A minibinder for an Activator of Hsp90 ATPase homologue 1/2-like C-terminal domain-containing protein

Our target, from Actinomycetes, has this sequence: MTSSPIIRDTLTFERKIPATPDVVWRAYMDPSARAIWSVPAGEALVFDRTDFRPGGRDEYRCGPIDSLPFHGVVDYLHIASSALIVHTDTVTTNGDLLAAALLTWEFTDDHDGYTTVKVTNQVTSFVGDSMIEGHRNGHLKALSQLEDFVLFNRTEPRT

Our starting minibinder has 63 residues: MTQLEKSYKYLIEEKEKLVEAIENGDPIRKVKKQKALYLIHKIDFNAVLADEIEKRIERGEIN

Backbone model:
């Protein structure tokens, strides 16, 4: 009802993907793959810098394909290959802070040819509840597209 | 509220904020920020709607 300038939330998502952790992990670590599966149709993500390692930094522009008005910065805090990524994400537009987050990605080998990908996003919005809902829907769509990407490009699971 | 209803609600809210910013003569920087927020929610809503239609077709609720 009234405007609320600061909203905090913890969002959790998971998706069971029919591939091994190494296969799913490669779709995350490759920036060109991430630019494909992580945004919906009508949006684009362009990396200006990538450095996928502990202490590394990604810089990107994203959003509506005709303008890319959002600028993001990711700082990688912890990476355990094929298992865990902990990183920040700070999103601005024209210098104005929109959201800041801590993300945890877990890749759990289910030992049945599947990987459970779990994402925990601890987010602060500086522009109200709509940004939180945008993050929720974005993660849901991105996980669906990650599964589709892996299935389209996958190597057969070992049995 | 469903994901579709929430996505629609926030799209309308961001549209209204954009219209208000224009009508108030707000600085161009603020108008551009609000336009970006409106456009991203429009894309989000269209994606959520498309997914919902697809799910209902799969469930036989639309033929």
């Amino acid at each position: 009802m009234t405007s609320s300038p600061i909203i905090r939330d913890t969002l959790t998502f998971e998706r069971k993907i029919p591939a091994t952790p190494d296969v799913v992990w490669r779709a995350y670590m490759d920036p060109s793959a991430r630019a494909i599966w992580s945004v919906p149709a009508g949006e684009a993500l362009v990396f200006d810098r990538t450095d996928f390692r502990p202490g590394g930094r990604d810089e990107y522009r994203c959003g509506p394909i005709d303008s890319l008005p959002f600028h993001g910065v990711v700082d990688y805090l912890h990476i355990a290959s094929s298992a865990l990524i902990v990183h920040t994400d700070t999103v601005t537009t024209n210098g104005d802070l929109l959201a800041a987050a801590l993300l945890t990605w877990e890749f759990t080998d289910d030992h049945d040819g599947y990987t459970t990908v779990k994402v925990t996003n601890q987010v602060t919005s500086f522009v109200g509840d709509s940004m939180i809902e945008g993050h929720r829907n974005g993660h849901l769509k991105a996980l669906s597209q990650l599964e589709d990407f892996v299935l389209f490009n996958r190597t057969e699971p070992r049995t | 509220m469903t994901q579709l209803e929430k996505s629609y609600k926030y799209l309308i809210e961001e549209k209204e904020k954009l219209v208000e910013a224009i009508e108030n003569g707000d600085p161009i920087r603020k108008v551009k920020k609000q336009k970006a927020l409106y456009l991203i929610h429009k894309i989000d809503f269209n994606a959520v709607l498309a997914d919902e239609i697809e799910k209902r077709i799969e469930r036989g609720e639309i033929n």

The site combines a target helix running through Asp129 to Lys141, strand residues including Phe70 and Leu98, and loops around Glu43, Pro64 and Asp96. The binder's first helix lies against that target helix, while its second also reaches the strands and loops. All structures and binding effects here are computed, so experiments might tell a different story. Each variant is made from the best design so far, which we call the parent.

1. Here's the takeaway for L37V+I43Y: predicted binding deteriorates. In the parent's second helix, Leu37 grazes the target's Leu98, Val127 and Met131, and Ile43 rests on its Glu43 and Pro64. The variant cannot be placed reliably, so we can't tell whether the shorter valine or the bulkier tyrosine is responsible. We keep the starting design.

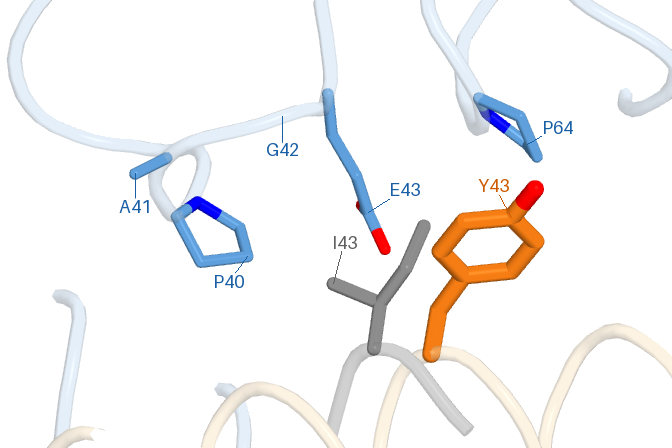
I43Y beside target Glu43 and Pro64, with the old side chain gray, the new one orange and target residues blue. Only one of the repeated predictions is pictured each time, with dashes for its possible hydrogen bonds; some don't hold up in repeat predictions, and the text doesn't count them.

2. What I40Y does, basically, is boost predicted binding by a wide margin. Ile40, in the binder's second helix, lies against target Glu43, Gly63, Pro64 and Phe70. Tyrosine keeps Phe70 and reaches target Gly134, hydrogen bonding to its backbone. The binder's Leu39, Ile43 and Val48 gain packing too. A ring with a polar tip seems well suited to bridging the target's strand and helix. This becomes the parent.

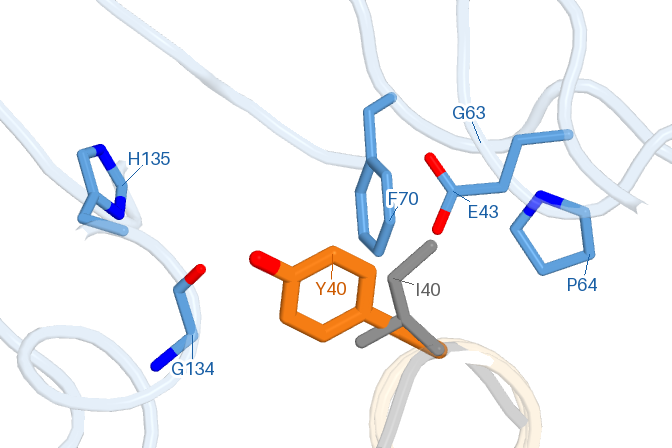
I40Y among target Glu43, Pro64, Phe70 and Gly134.

3. Once Q3N is made, the modelled interaction with the target is undermined. Gln3, early in the binder's first helix, both hydrogen bonds to target Asn137 and packs against it. Asparagine keeps the bond but loses the packing, probably because it is one carbon shorter. Glutamine stays.

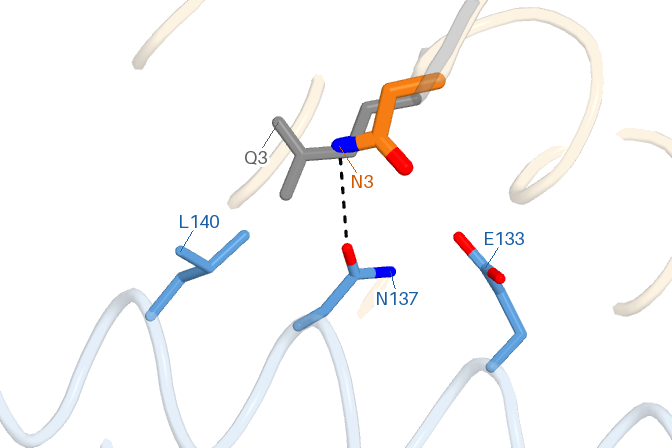
Q3N near target Glu133, Asn137 and Leu140.

4. For the K6L+A47N variant, we'd expect binding to be stronger than the parent's. The binder's Lys6 forms a salt bridge with target Glu133 but sits near the target's positive Arg136. Leucine still packs against Glu133 and carries no charge. On the second helix, Ala47 has no steady contact, whereas asparagine hydrogen bonds to the backbone of target Ala41. Less repulsion, the new bond or both could explain the gain. Both mutations join I40Y in the parent.

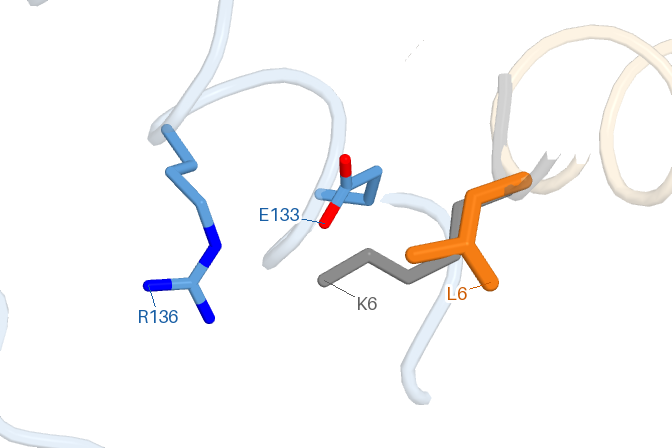
K6L beside target Glu133 and Arg136.

5. Applied to this binder, Y10N+V48Q is predicted to be highly detrimental to binding. Tyr10, on the binder's first helix, covers target Asp129, Ser130 and Glu133 and hydrogen bonds to Asp129. Asparagine retains only Ser130, and binder Gln3 loses its packing on target Asn137. Binder position 48 just brushes Asn137 either way, so the missing ring is the likelier cause.

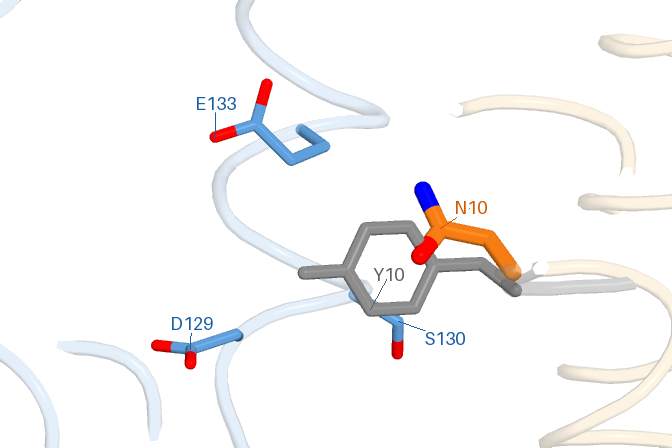
Y10N against target Asp129, Ser130 and Glu133.

6. The takeaway for L37P+D51I is that predicted binding deteriorates sharply. In the parent, Leu37 now nestles against target Leu98 and Val127, and Asp51 pairs with target Lys141. No dependable binding arrangement emerges for the variant. Proline may distort the second helix, and isoleucine cannot form a salt bridge, but we can't separate the two effects.

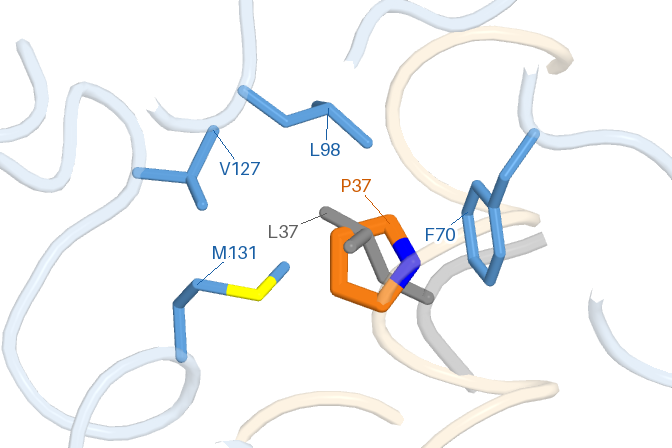
L37P, overlaid on the parent's pose, near target Leu98, Val127 and Met131.

7. What Y10K does is greatly reduce predicted binding. Here the binder's Tyr10 changes alone, and the complex no longer has a reliable structure. Lysine might look like a good partner for the target's acidic Asp129 and Glu133, but charge apparently cannot replace the ring's broad packing and its hydroxyl's hydrogen bond.

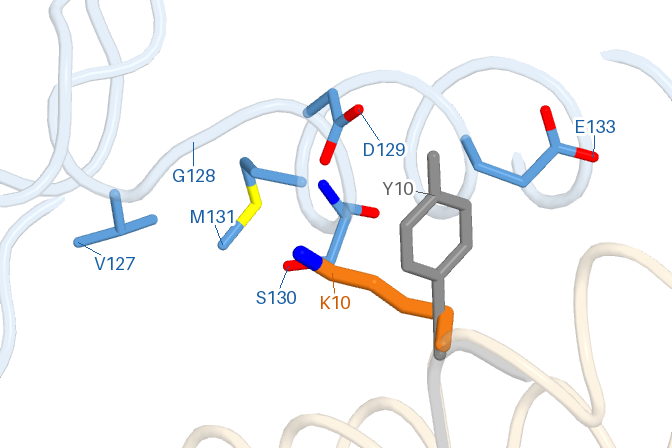
Y10K, overlaid on the parent's pose, near target Asp129, Ser130 and Glu133.

8. Once Y40S is made, the computed interaction is severely undermined. The parent's Tyr40 touches target Glu43, Phe70 and Gly134, while serine keeps only Phe70. The binder shifts, and its Tyr10 loses the hydrogen bond to target Asp129. Serine has a hydroxyl too, but presumably it is too short to fill the space or reach the Gly134 backbone.

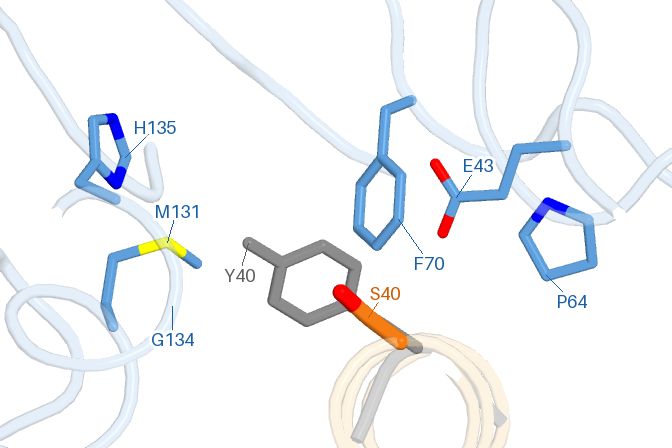
Y40S among target Glu43, Phe70 and Gly134.

9. For H41K+I43N, we'd expect weaker binding than the parent's. Like the binder's His41, lysine packs against target Ser130, and it adds a bond to that residue's backbone and a salt bridge to target Glu133. Binder Asn43 hydrogen bonds to target Ala41 and Glu43 but gives up isoleucine's packing on Glu43 and Pro64. Binder Leu39 loses Pro64 as well. The new polar contacts may not repay the lost packing, since polar groups must shed water to pair up.

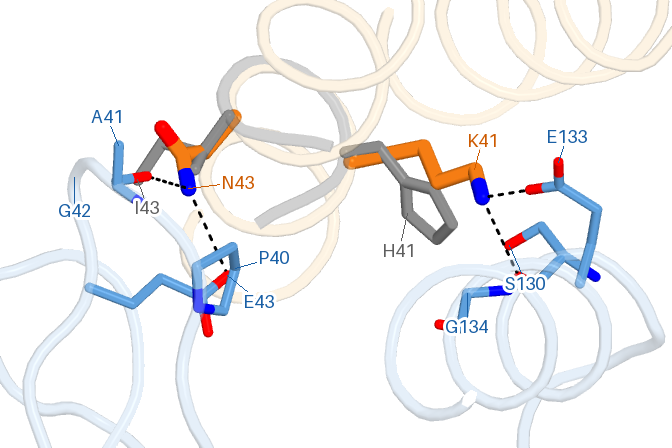
I43N and H41K with target Ala41, Glu43, Ser130 and Glu133.

10. E14D+I43R is predicted to be very detrimental to binding. The binder's Glu14 hydrogen bonds to target Ser130, which the shorter aspartate hardly reaches. Arginine at binder position 43 keeps target Glu43 but loses Gly42 and Pro64. Elsewhere on the binder, His41 gains a hydrogen bond, Asn47 loses one, and Tyr40 comes off target Glu43. Either mutation could be costly.

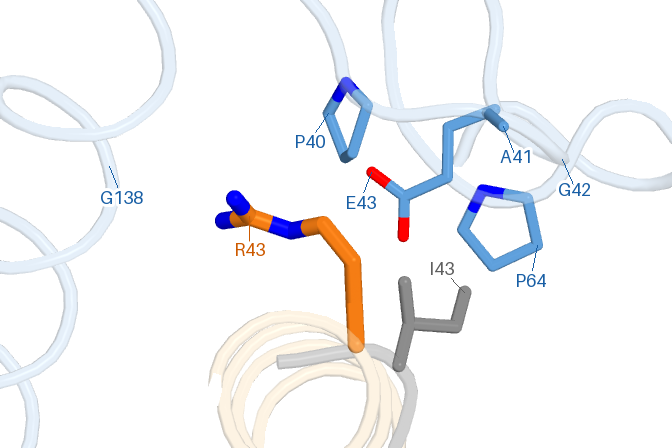
I43R beside target Gly42, Glu43 and Pro64.

11. Here's the takeaway for L37S: predicted binding falls steeply. The binder's Leu37 ordinarily meets target Leu98 and Val127, and with serine there the binder finds no convincing placement. As this mutation comes alone, we can infer that a small polar side chain poorly serves that greasy patch.

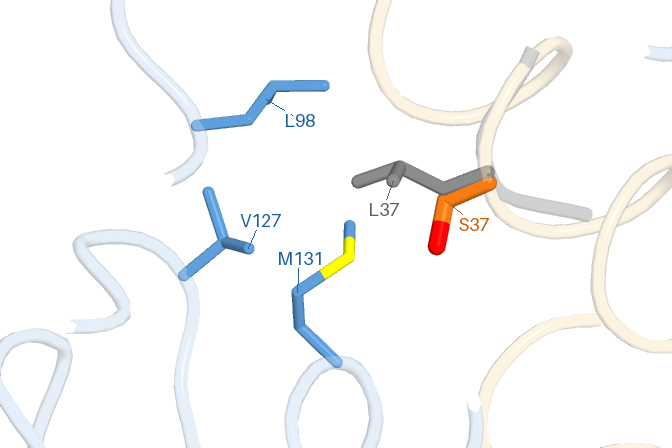
L37S facing target Leu98, Val127 and Met131.

12. What V31I+L37M does, basically, is leave predicted binding about as it was. Binder position 31 makes no lasting target contact with either side chain. At position 37, methionine keeps target Val127 and trades Leu98 for Met131, while binder His41 gains a bond to the backbone of target Ser130. The patch seems to accept another sizeable hydrophobic residue. We stay with the parent.

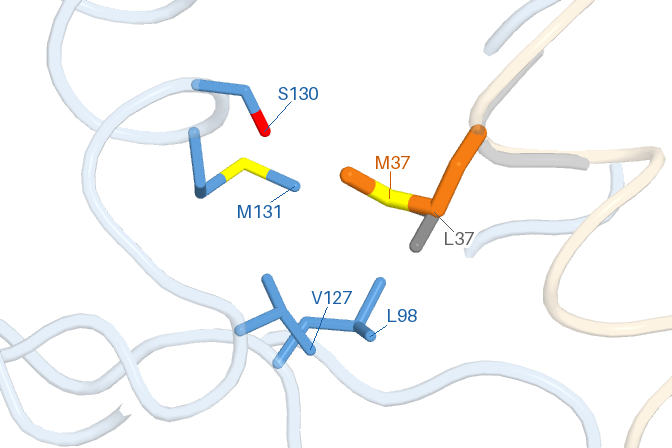
L37M facing target Leu98, Val127 and Met131.

13. Once Q3K+R29L is made, the modelled interaction is badly weakened. The parent's Gln3 bonds to target Asn137, and its Arg29, on the second helix, engages target Asp96 and the Asn94 backbone. Leucine's side chain can make neither of arginine's polar contacts. Still, the variant's position on the target is uncertain, and either mutation may be responsible.

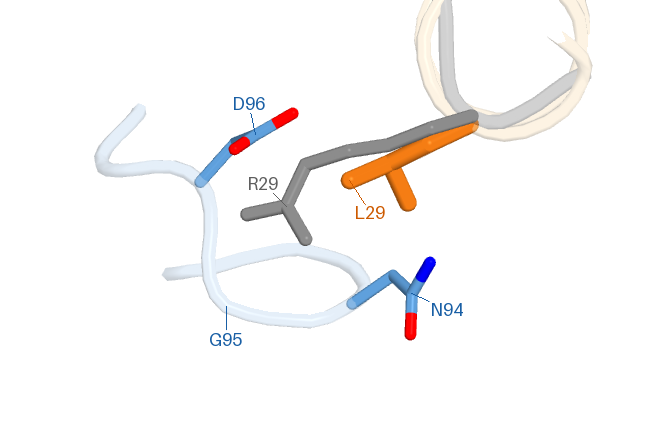
R29L, overlaid on the parent's pose, near target Asn94, Gly95 and Asp96.

14. For Y10I+I43K, we'd expect far weaker binding than the parent's. The binder loses the ring that covers target Asp129, Ser130 and Glu133, and gains a charge where isoleucine meets target Gly42, Glu43 and Pro64. We have no trustworthy structure to inspect, though the result agrees with the other variants at both positions.

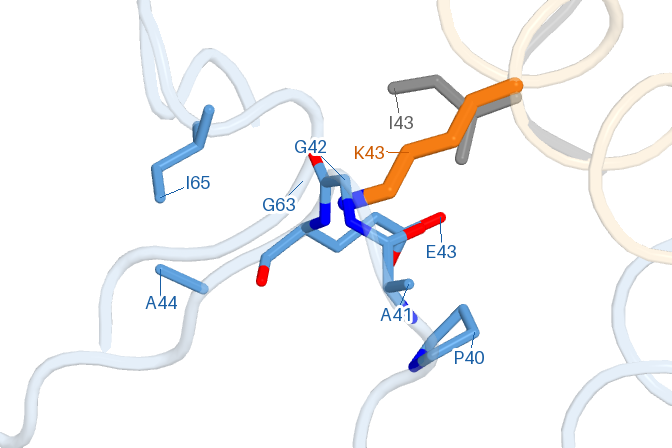
I43K, overlaid on the parent's pose, near target Ala41, Gly42 and Glu43.

15. Applied to this binder, R29K is predicted to be roughly neutral for binding. Lysine preserves arginine's salt bridge with target Asp96 and its hydrogen bond to the Asn94 backbone, and adds some packing on Asn94. Either long, positive side chain appears to suit this loop. The parent keeps arginine.

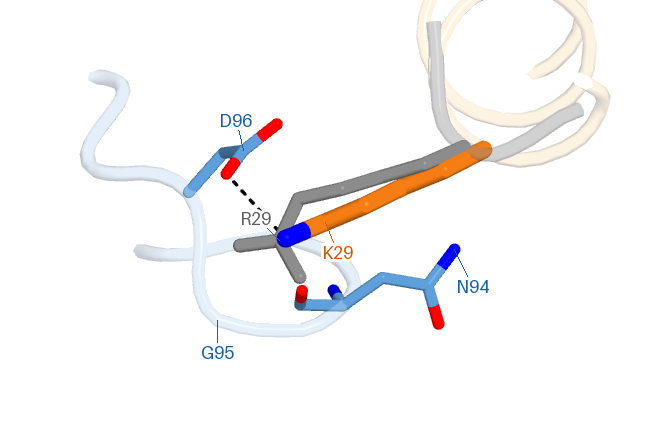
R29K beside target Asn94, Gly95 and Asp96.

16. The takeaway for Y10N+N47W is that predicted binding deteriorates greatly. Binder Asn10 again touches only target Ser130. Tryptophan at binder position 47 exchanges the bond to target Ala41 for packing on Pro40 and Lys141, while the binder's Tyr40 and Ile43 lose some loop contact. Removing Tyr10 could account for the drop, so tryptophan's own effect remains unknown.

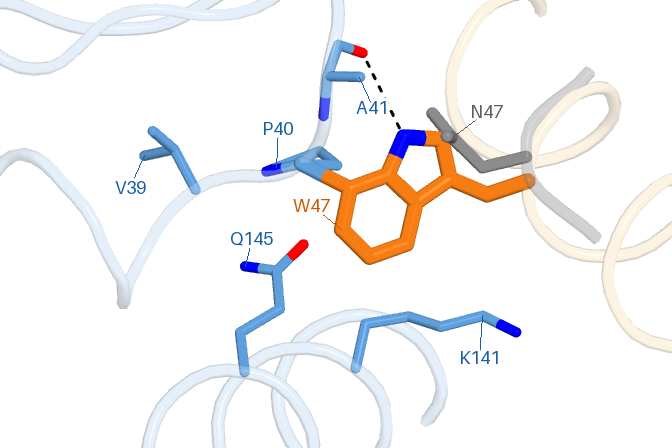
N47W among target Pro40, Ala41 and Lys141.

The best design overall is variant 4, carrying K6L+I40Y+A47N, and it is predicted to bind far better than the start: MTQLELSYKYLIEEKEKLVEAIENGDPIRKVKKQKALYLYHKIDFNNVLADEIEKRIERGEIN

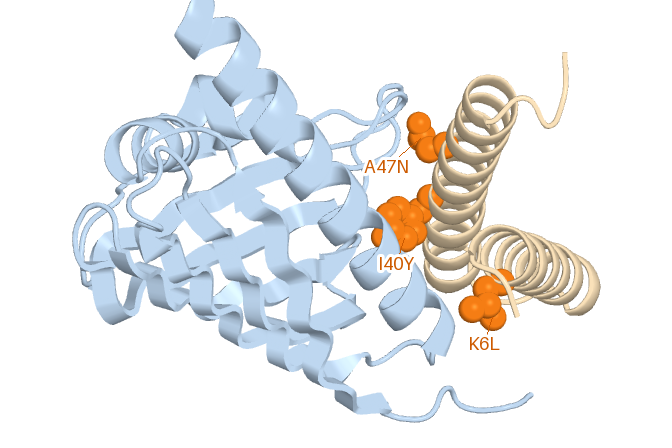
The final complex, with the target pale blue, the binder pale orange and side chains that differ from the start as orange spheres.

So what does this target want? The predictions favor tyrosine at binder position 40, spanning target Phe70 and Gly134, and another at position 10, lying over target Asp129, Ser130 and Glu133. They also favor a sizeable hydrophobic residue at 37, leucine or methionine, against the patch around target Val127.

Around that core, they favor glutamine at binder position 3 and either arginine or lysine at 29, facing target Asp96. Leucine at 6 and asparagine at 47 are supported as a pair. Isoleucine looks worth keeping at 43, although its replacements always come with a second mutation.

The predictions argue against removing either tyrosine or putting a small polar residue at 37. They also suggest caution about trading close packing for extra charges or hydrogen bonds.